Reading an antibody interface one side chain at a time

A glutamate sits on a helix near the C terminus of a nicotinamidase-related amidase from Clostridium, its negative charge set among methionines, a leucine and another glutamate. This helix and the neighbouring strands form the target site for an antibody Fv.

Target sequence: MILEKSYDYLIEKTKPSSFYETNLEEILKKENITEIVISGYMTQMCCDTTAREAFHRGYHVDFLSDATGTIDVNNEVGSISSKDLHKATLIAQSLKFSNVISTMEWMELSNI

Starting heavy and light chains: VH: QVQLVQSGAEVKKPGASVKVSCKASGYNFTNFKMHWVRQAPGQGLEWMGRIIPRYDIAKYAPRLQDRVTMTRDTSTSTVYMELSSLRSEDTAVYYCARSYYKSLDYWGQGTTVTVSS VL: DVVMTQSPLSLPVTLGQPASISCKSSQSLLDSYGNTLLNWFQQRPGQSPRRLIYWASNRASGVPDRFSGSGSGTDFTLKISRVEAEDVGVYYCMQGVQLPFTFGQGTRLEIK

The two are predicted to dock like this:
């Protein structure tokens, strides 16, 4: 994936949530943002945490199913493939926290 | 499975209004735009307009803009098209169609509207 | 408005033989993301339209591989490699590059 360098804001964080101890919500309120789109890495970590916190703060969240991703995980709890972990995270997100949507669907929906 | 189920056939007199419903199922209703396309007897397809259910924002064909209204009810996953001041040339089959990135991927069964005196 | 012109308007074909339908647009159908927004639909007698091809050359799910689309810019072709009895109907091209979406006049395919 090649990252476009054009952006309006850059937020530096120390924890998985983009809201935790950052000025993200100050910026969002200043710009009158009520809807947030999530993309990036890893699906079950920064993406998931930020999406859940945004939900609790009252934002509508679109979680991009094909612009998020993760890796295979093997730890003391167990093992899971990246594919299954990603799918499980998307399912959990869609139960309550966010609207799971593909990038193409989101782009089309945003073109008023 | 994606389904778009439309309301039944209508017979109207000139000057009346008609409201056709299109109930969506099998997908997340607020993730897609919905279009209306009509087909007069023996004629081709004419785009009438499109609604964005998430935002309740509609755009209409310029020829129809002063007579057509599109609305939706997200609680029932239903889109409505209302055409007022009906004329005989409005006799047609009216289709709803879901869009995915500027393509109409699923179509309703059609609703025949007949305008006759 | 983008004008869509189909030819032929009537296409009698012998079973098992190929068929070809042309569609021309009054302007390029290329969007800013590099997609060519030309669609093909089939309408069997008494039925709703059904999508065959999207983005000029992509076959929709469930569409037999005897259907193919090609073309770029303003000139497009729908091909059926071997016509079957079930292919009888009217075929429409549509541009999705701008509203209002516009259709060709239709090509009626009939078996000789």
């Amino acid at each position: 994936m090649i990252l476009e360098k054009s952006y309006d804001y850059l937020i530096e964080k120390t924890k998985p949530s983009s809201f935790y101890e950052t000025n993200l919500e100050e910026i969002l309120k200043k710009e009158n943002i009520t809807e947030i789109v999530i993309s990036g890495y890893m699906t079950q970590m920064c993406c998931d945490t930020t999406a859940r916190e945004a939900f609790h703060r009252g934002y509508h969240v679109d979680f991009l199913s094909d612009a998020t991703g993760t890796i295979d995980v093997n730890n003391e709890v167990g093992s899971i493939s990246s594919k299954d972990l990603h799918k499980a995270t998307l399912i959990a997100q869609s139960l309550k926290f966010s609207n799971v949507i593909s990038t193409m669907e989101w782009m089309e929906l945003s073109n008023i | 499975q994606v389904q778009l189920v439309q309301s039944g056939a209508e017979v109207k007199k000139p000057g009346a209004s008609v409201k056709v419903s299109c109930k969506a199922s099998g997908y997340n209703f607020t993730n897609f735009k919905m279009h209306w396309v009509r087909q007069a007897p023996g004629q081709g397809l004419e785009w009438m307009g499109r609604i964005i259910p998430r935002y309740d924002i509609a755009k209409y064909a310029p020829r129809l803009q002063d007579r057509v209204t599109m609305t939706r009810d997200t609680s029932t996953s239903t889109v409505y098209m209302e055409l007022s001041s009906l004329r005989s040339e409005d006799t047609a089959v009216y289709y709803c169609a879901r869009s995915y990135y500027k393509s109409l991927d699923y179509w309703g069964q059609g609703t025949t509207v007949t305008v006759s005196s | 408005d983008v004008v869509m012109t189909q030819s032929p308007l009537s296409l009698p074909v012998t079973l098992g033989q190929p068929a070809s339908i042309s569609c021309k647009s009054s302007q390029s159908l290329l969007d800013s993301y590099g997609n060519t927004l030309l669609n093909w639909f089939q309408q069997r007698p008494g039925q709703s339209p059904r999508r065959l091809i999207y983005w000029a050359s992509n076959r929709a799910s469930g569409v037999p591989d005897r259907f193919s689309g090609s073309g770029s810019g303003t000139d497009f072709t729908l091909k059926i490699s071997r016509v079957e009895a079930e292919d009888v109907g009217v075929y429409y091209c549509m541009q999705g590059v701008q509203l209002p979406f516009t259709f060709g006049q239709g090509t009626r395919l009939e078996i000789k």

Every structure and outcome here comes from computer prediction, and none has been measured at the bench. Antibody residues are marked heavy or light and numbered sequentially along each chain, without a standard antibody scheme. Each variant makes one substitution in the parent sequence, meaning the best design so far, and is compared with it.

The first variant changes light asparagine 35 to isoleucine in CDR-L1, where the asparagine only grazes target Met104. The modelled interface improves, and the substitution is carried forward. Isoleucine makes similarly faint contact, so the contacts do not explain the gain, although a hydrocarbon side chain may be a better neighbour for methionine than a polar amide.

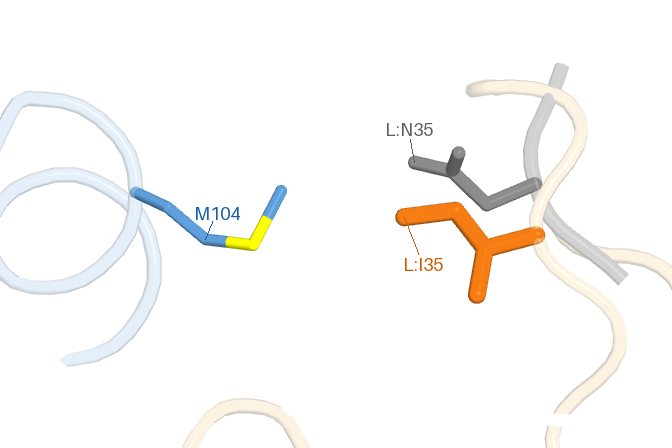
Light asparagine 35 to isoleucine beside target Met104, with the old side chain gray, the new one orange and the target residue blue. These views use one predicted model apiece and draw its polar contacts as dashes; the text goes by what most predictions agree on, which may be fewer bonds.

In CDR-H1, heavy phenylalanine 32 to asparagine replaces a ring that rests against target Glu105. This variant outperforms the parent sequence in silico and takes its place. The asparagine merely brushes target Glu105 and Leu109. Elsewhere, heavy Tyr100 gains a hydrogen bond to target Ser102 and light Ile35 settles against target Met104, while heavy Tyr55 loses its packing against target Glu35. Removing the bulky ring plausibly lets other loops sit better on the helix.

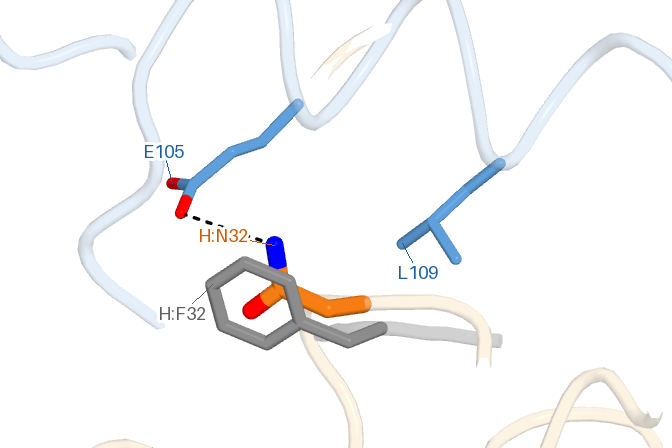
Heavy phenylalanine 32 to asparagine, with target Glu105 and Leu109.

Heavy tyrosine 101 to arginine alters CDR-H3. The tyrosine lies against target Met104 and Glu108, and its backbone hydrogen-bonds to that glutamate. The modelled interface deteriorates sharply, so tyrosine stays. No reliable pose emerges from which to read new contacts. A positive charge might seem suited to an acidic helix, but a flexible arginine probably cannot replace the ring's broad packing surface.

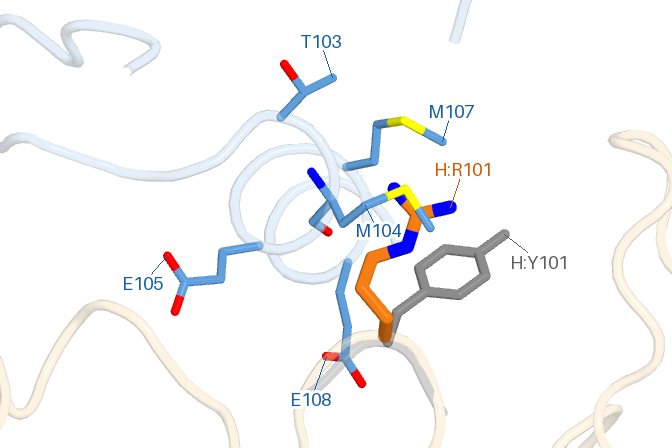
Heavy tyrosine 101 to arginine, laid onto the earlier design's pose, with target Thr103, Met104, Glu105, Met107 and Glu108.

Next door, heavy tyrosine 100 to phenylalanine removes the hydroxyl from a residue that hydrogen-bonds to target Ser102 and leans on Met104 and Glu105. The variant underperforms in silico and is set aside. Phenylalanine keeps only the Glu105 contact, and heavy Arg54 loses a salt bridge to target Glu35. The hydroxyl appears both to supply a polar link and to hold the ring in position.

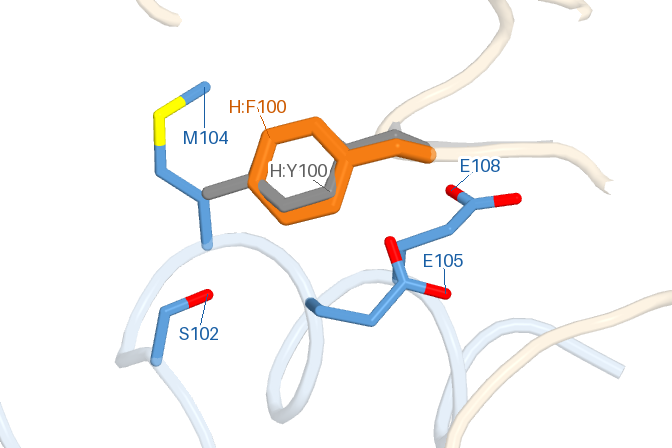
Heavy tyrosine 100 to phenylalanine, with target Ser102, Met104, Glu105 and Glu108.

Heavy asparagine 32 to aspartate revisits the residue that lightly touches target Glu105 and Leu109. The result is a large deterioration of the modelled interface, and asparagine is retained. The antibody cannot be placed with confidence. Because the two side chains are nearly the same size, the likely cause is charge, with the new carboxylate repelled by target Glu105.

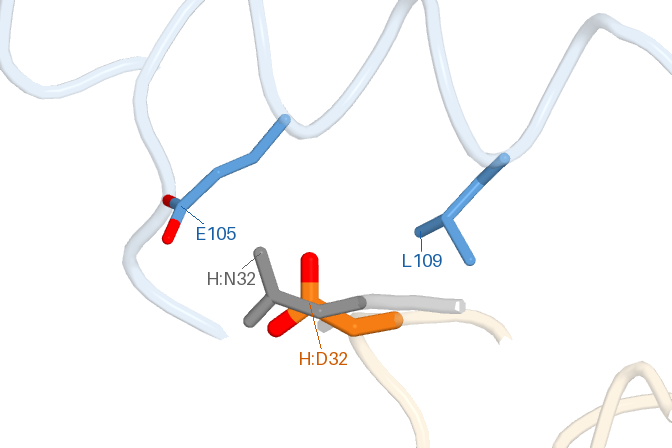
Heavy asparagine 32 to aspartate, with target Glu105 and Leu109.

Heavy asparagine 31 to lysine changes a CDR-H1 residue facing a target strand. The asparagine hydrogen-bonds to target Asn99 and the backbone of Val100, and sits against Ile101. In silico, this variant underperforms by a wide margin and is dropped. It yields no dependable pose. A short amide can both donate and accept hydrogen bonds, whereas lysine's long, charged side chain only donates and probably fits this spot poorly.

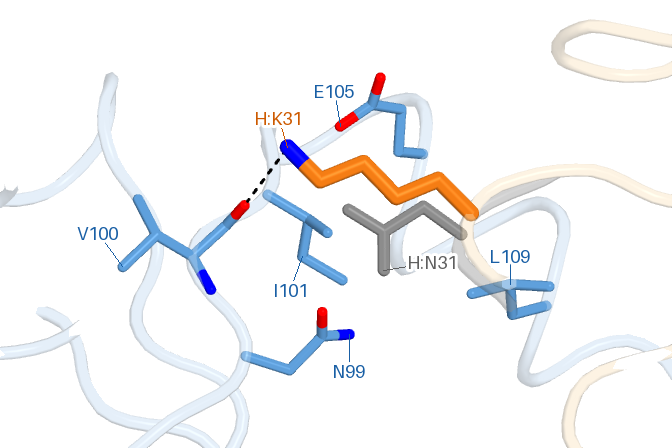
Heavy asparagine 31 to lysine, with target Asn99, Val100, Ile101, Glu105 and Leu109.

In the same loop, heavy lysine 33 to valine shortens a side chain that runs along target Glu108 and hydrogen-bonds to the backbones of Glu108 and Asn111. The modelled interface improves, and valine joins the parent sequence. It still contacts Glu108, without those hydrogen bonds. Heavy Arg54 now rests on target Leu109, giving up its salt bridge to target Glu35 and its contact with His60, and heavy Arg50 loses a hydrogen bond to the backbone of target Ile112. With these losses, the contacts alone do not explain the gain. Perhaps a compact valine avoids the cost of immobilising a lysine and stripping water from its charge.

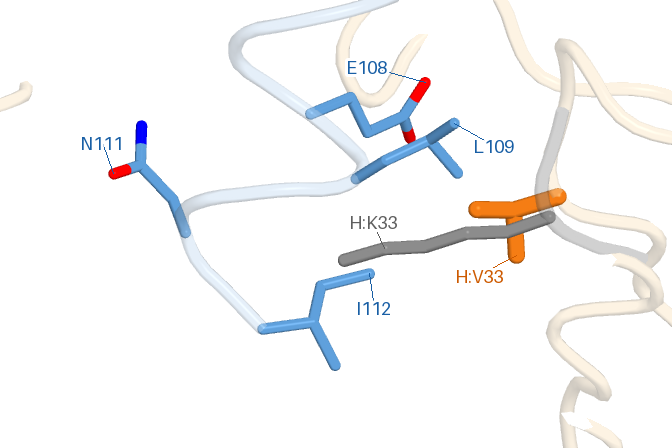
Heavy lysine 33 to valine, with target Glu108, Leu109, Asn111 and Ile112.

Heavy asparagine 31 to serine puts a smaller polar group where the amide meets target Asn99, Val100 and Ile101. The variant underperforms in silico, so asparagine remains. Serine keeps the hydrogen bond to Asn99 but loses the Val100 and Ile101 contacts, and heavy Arg54 comes away from target Leu109. Taken with the lysine variant, this suggests that the position needs asparagine's particular reach and bonding pattern.

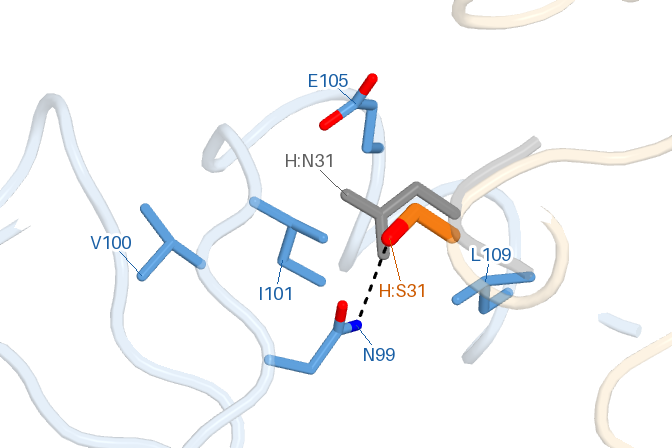
Heavy asparagine 31 to serine, with target Asn99, Val100, Ile101, Glu105 and Leu109.

In CDR-L1, light tyrosine 33 to phenylalanine alters a residue that lies against target Met107 and Asn111 and hydrogen-bonds to the latter. The modelled interface is rated about the same, and the parent sequence stands. Phenylalanine keeps only the Met107 contact. Unlike the hydroxyl of heavy Tyr100, this one seems dispensable, perhaps because water serves target Asn111 equally well.

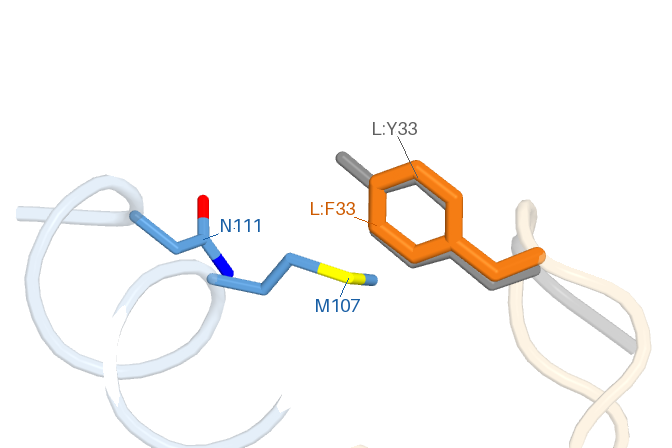
Light tyrosine 33 to phenylalanine, with target Met107 and Asn111.

Light tryptophan 55 to phenylalanine shrinks the CDR-L2 ring that presses on target Met104. The variant draws level with the parent sequence in silico and is not adopted. Phenylalanine still reaches Met104, and heavy Lys102 gains packing against target Glu108. Methionine generally sits well against aromatic rings, and either size appears adequate here.

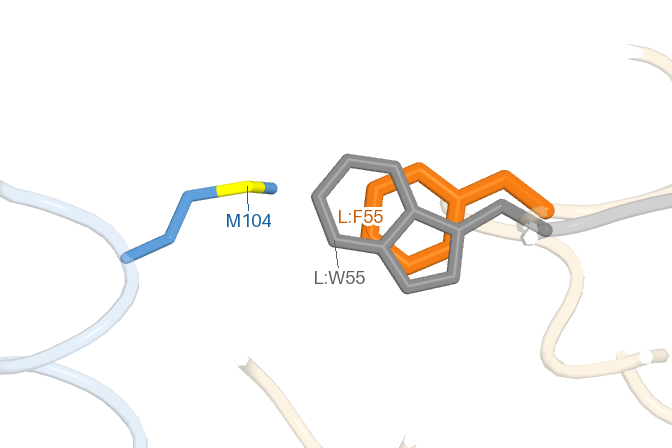
Light tryptophan 55 to phenylalanine, with target Met104.

Heavy arginine 50 to glycine removes a CDR-H2 side chain that now just skims target Ile112. The modelled interface neither improves nor deteriorates appreciably, and arginine stays. Glycine makes no persistent contact with the target, while heavy Arg54 trades its packing on target Leu109 for a salt bridge to Glu35. Heavy Arg50 apparently contributes little in this parent sequence.

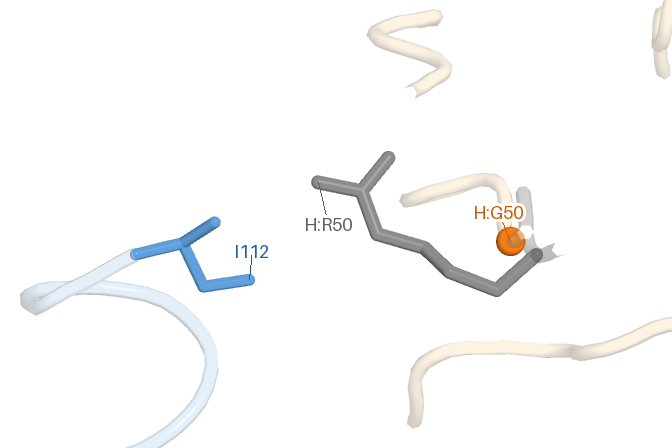
Heavy arginine 50 to glycine, with target Ile112.

Heavy asparagine 32 to tyrosine puts a ring back in CDR-H1. In the current parent sequence, the asparagine both hydrogen-bonds to target Glu105 and nestles against it. The modelled interface deteriorates, and the substitution is discarded. Tyrosine makes the same contacts, and heavy Ile57 gains packing against target Ile112. However, heavy Tyr100 loses its hydrogen bond to target Ser102, and heavy Arg54 leaves target Leu109. The Ser102 bond is also absent with phenylalanine here, suggesting that a ring at this position disturbs CDR-H3.

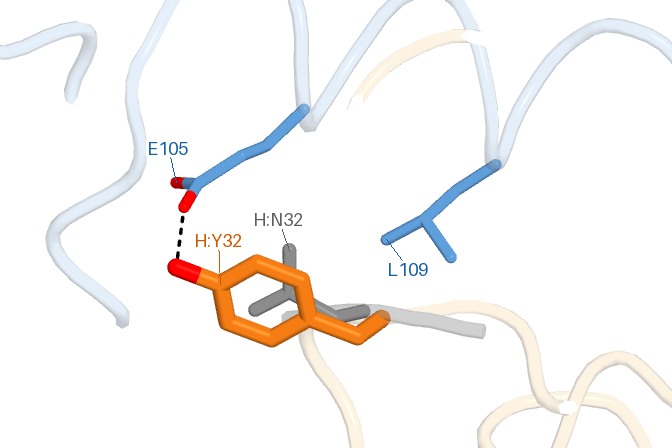
Heavy asparagine 32 to tyrosine, with target Glu105 and Leu109.

Heavy arginine 54 to serine replaces the CDR-H2 residue that forms a salt bridge with target Asp62 and lies against Leu109. This variant underperforms severely in silico and is not kept. Serine has no lasting contact with the target, and heavy Tyr55 loses its hydrogen bond to target Glu35. Arginine's length and charge probably let it span the helix and the acidic strand residue, which serine cannot do.

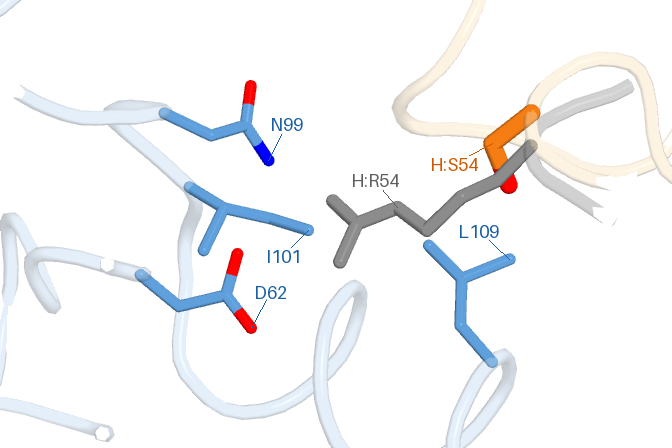
Heavy arginine 54 to serine, with target Asp62, Asn99, Ile101 and Leu109.

Heavy arginine 54 to proline offers a rigid, nonpolar residue in place of the same partner of target Asp62 and Leu109. The modelled interface deteriorates greatly, leaving arginine in place. Proline retains the Leu109 contact but forms no salt bridge, and heavy Asn32 loses its hydrogen bond to target Glu105. Proline may also strain the loop, but the loss it shares with serine points to the Asp62 salt bridge as the likely key.

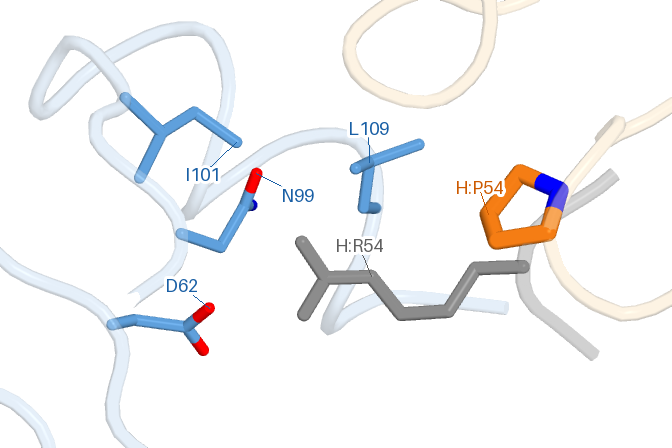
Heavy arginine 54 to proline, with target Asp62, Asn99, Ile101 and Leu109.

Back in CDR-H1, heavy asparagine 28 to leucine exchanges an amide that hydrogen-bonds to target Asn99 for a hydrocarbon of similar size. In silico there is little to choose between them, and asparagine is kept. Leucine makes only glancing contact with target Ser94, Asn99 and Val100. The lost hydrogen bond seems to matter little, possibly because heavy Asn31 already engages the same target residue.

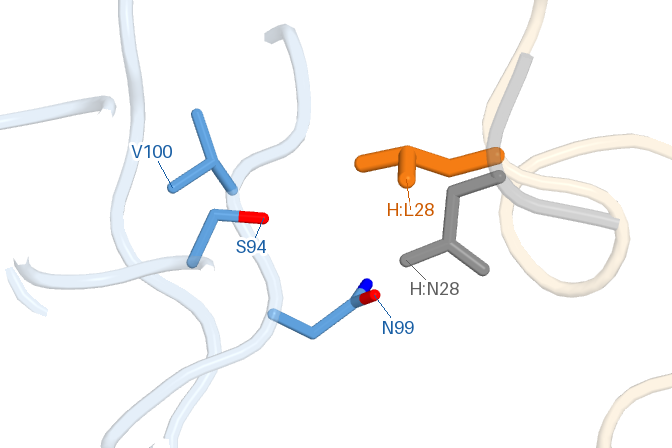
Heavy asparagine 28 to leucine, with target Ser94, Asn99 and Val100.

Heavy serine 99 to alanine removes a CDR-H3 hydroxyl that hydrogen-bonds to target Glu108. The variant performs about as well in silico as the parent sequence, which is unchanged. Alanine scarcely reaches Glu108, and heavy Tyr101 loses its packing against target Met107. The contacts do not show why these losses are tolerated.

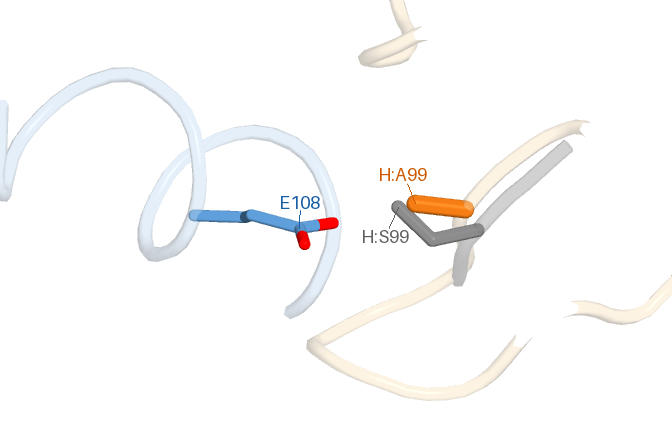
Heavy serine 99 to alanine, with target Glu108.

The best design overall carries light asparagine 35 to isoleucine, heavy phenylalanine 32 to asparagine and heavy lysine 33 to valine. It far outperforms the starting design in silico, and its interface is predicted with moderate confidence.

Final heavy and light chains: VH: QVQLVQSGAEVKKPGASVKVSCKASGYNFTNNVMHWVRQAPGQGLEWMGRIIPRYDIAKYAPRLQDRVTMTRDTSTSTVYMELSSLRSEDTAVYYCARSYYKSLDYWGQGTTVTVSS VL: DVVMTQSPLSLPVTLGQPASISCKSSQSLLDSYGITLLNWFQQRPGQSPRRLIYWASNRASGVPDRFSGSGSGTDFTLKISRVEAEDVGVYYCMQGVQLPFTFGQGTRLEIK

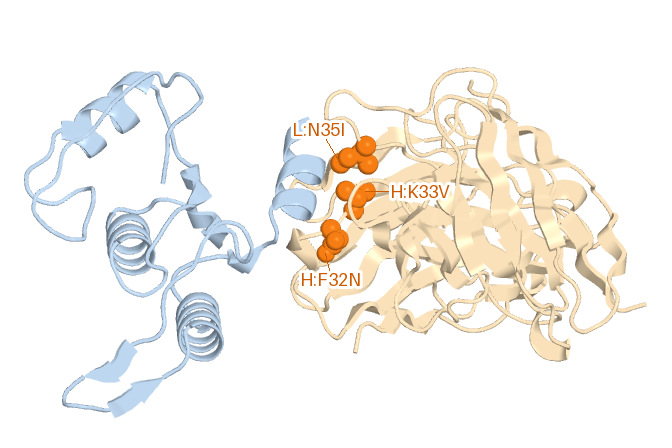
The whole final complex, with the target pale blue, the antibody pale orange and the side chains that differ from the start as orange spheres.

Against this target, the predictions favor aromatic packing along the helix and well-matched polar contacts on the strands. On the helix, they favor tyrosine at heavy 101, lying over target Met104, Met107 and Glu108, and tyrosine at heavy 100, whose hydroxyl reaches nearby target Ser102. On the strands, they favor asparagine at heavy 31 for target Asn99, Val100 and Ile101, and arginine at heavy 54 for target Asp62.

Around these anchors, the predictions prefer a small, neutral amide at heavy 32 and compact hydrophobic residues at heavy 33 and light 35. Light 33 and 55 each accept phenylalanine, and heavy 28, 50 and 99 each tolerate the one substitution tried. The predictions disfavor a ring or a negative charge at heavy 32, lysine or serine at heavy 31, and removal of the heavy Tyr100 hydroxyl or the heavy Arg54 salt bridge. They also argue against placing positive charge near the helix simply because it is acidic: beside target Glu108, valine is preferred to lysine at heavy 33, and tyrosine to arginine at heavy 101.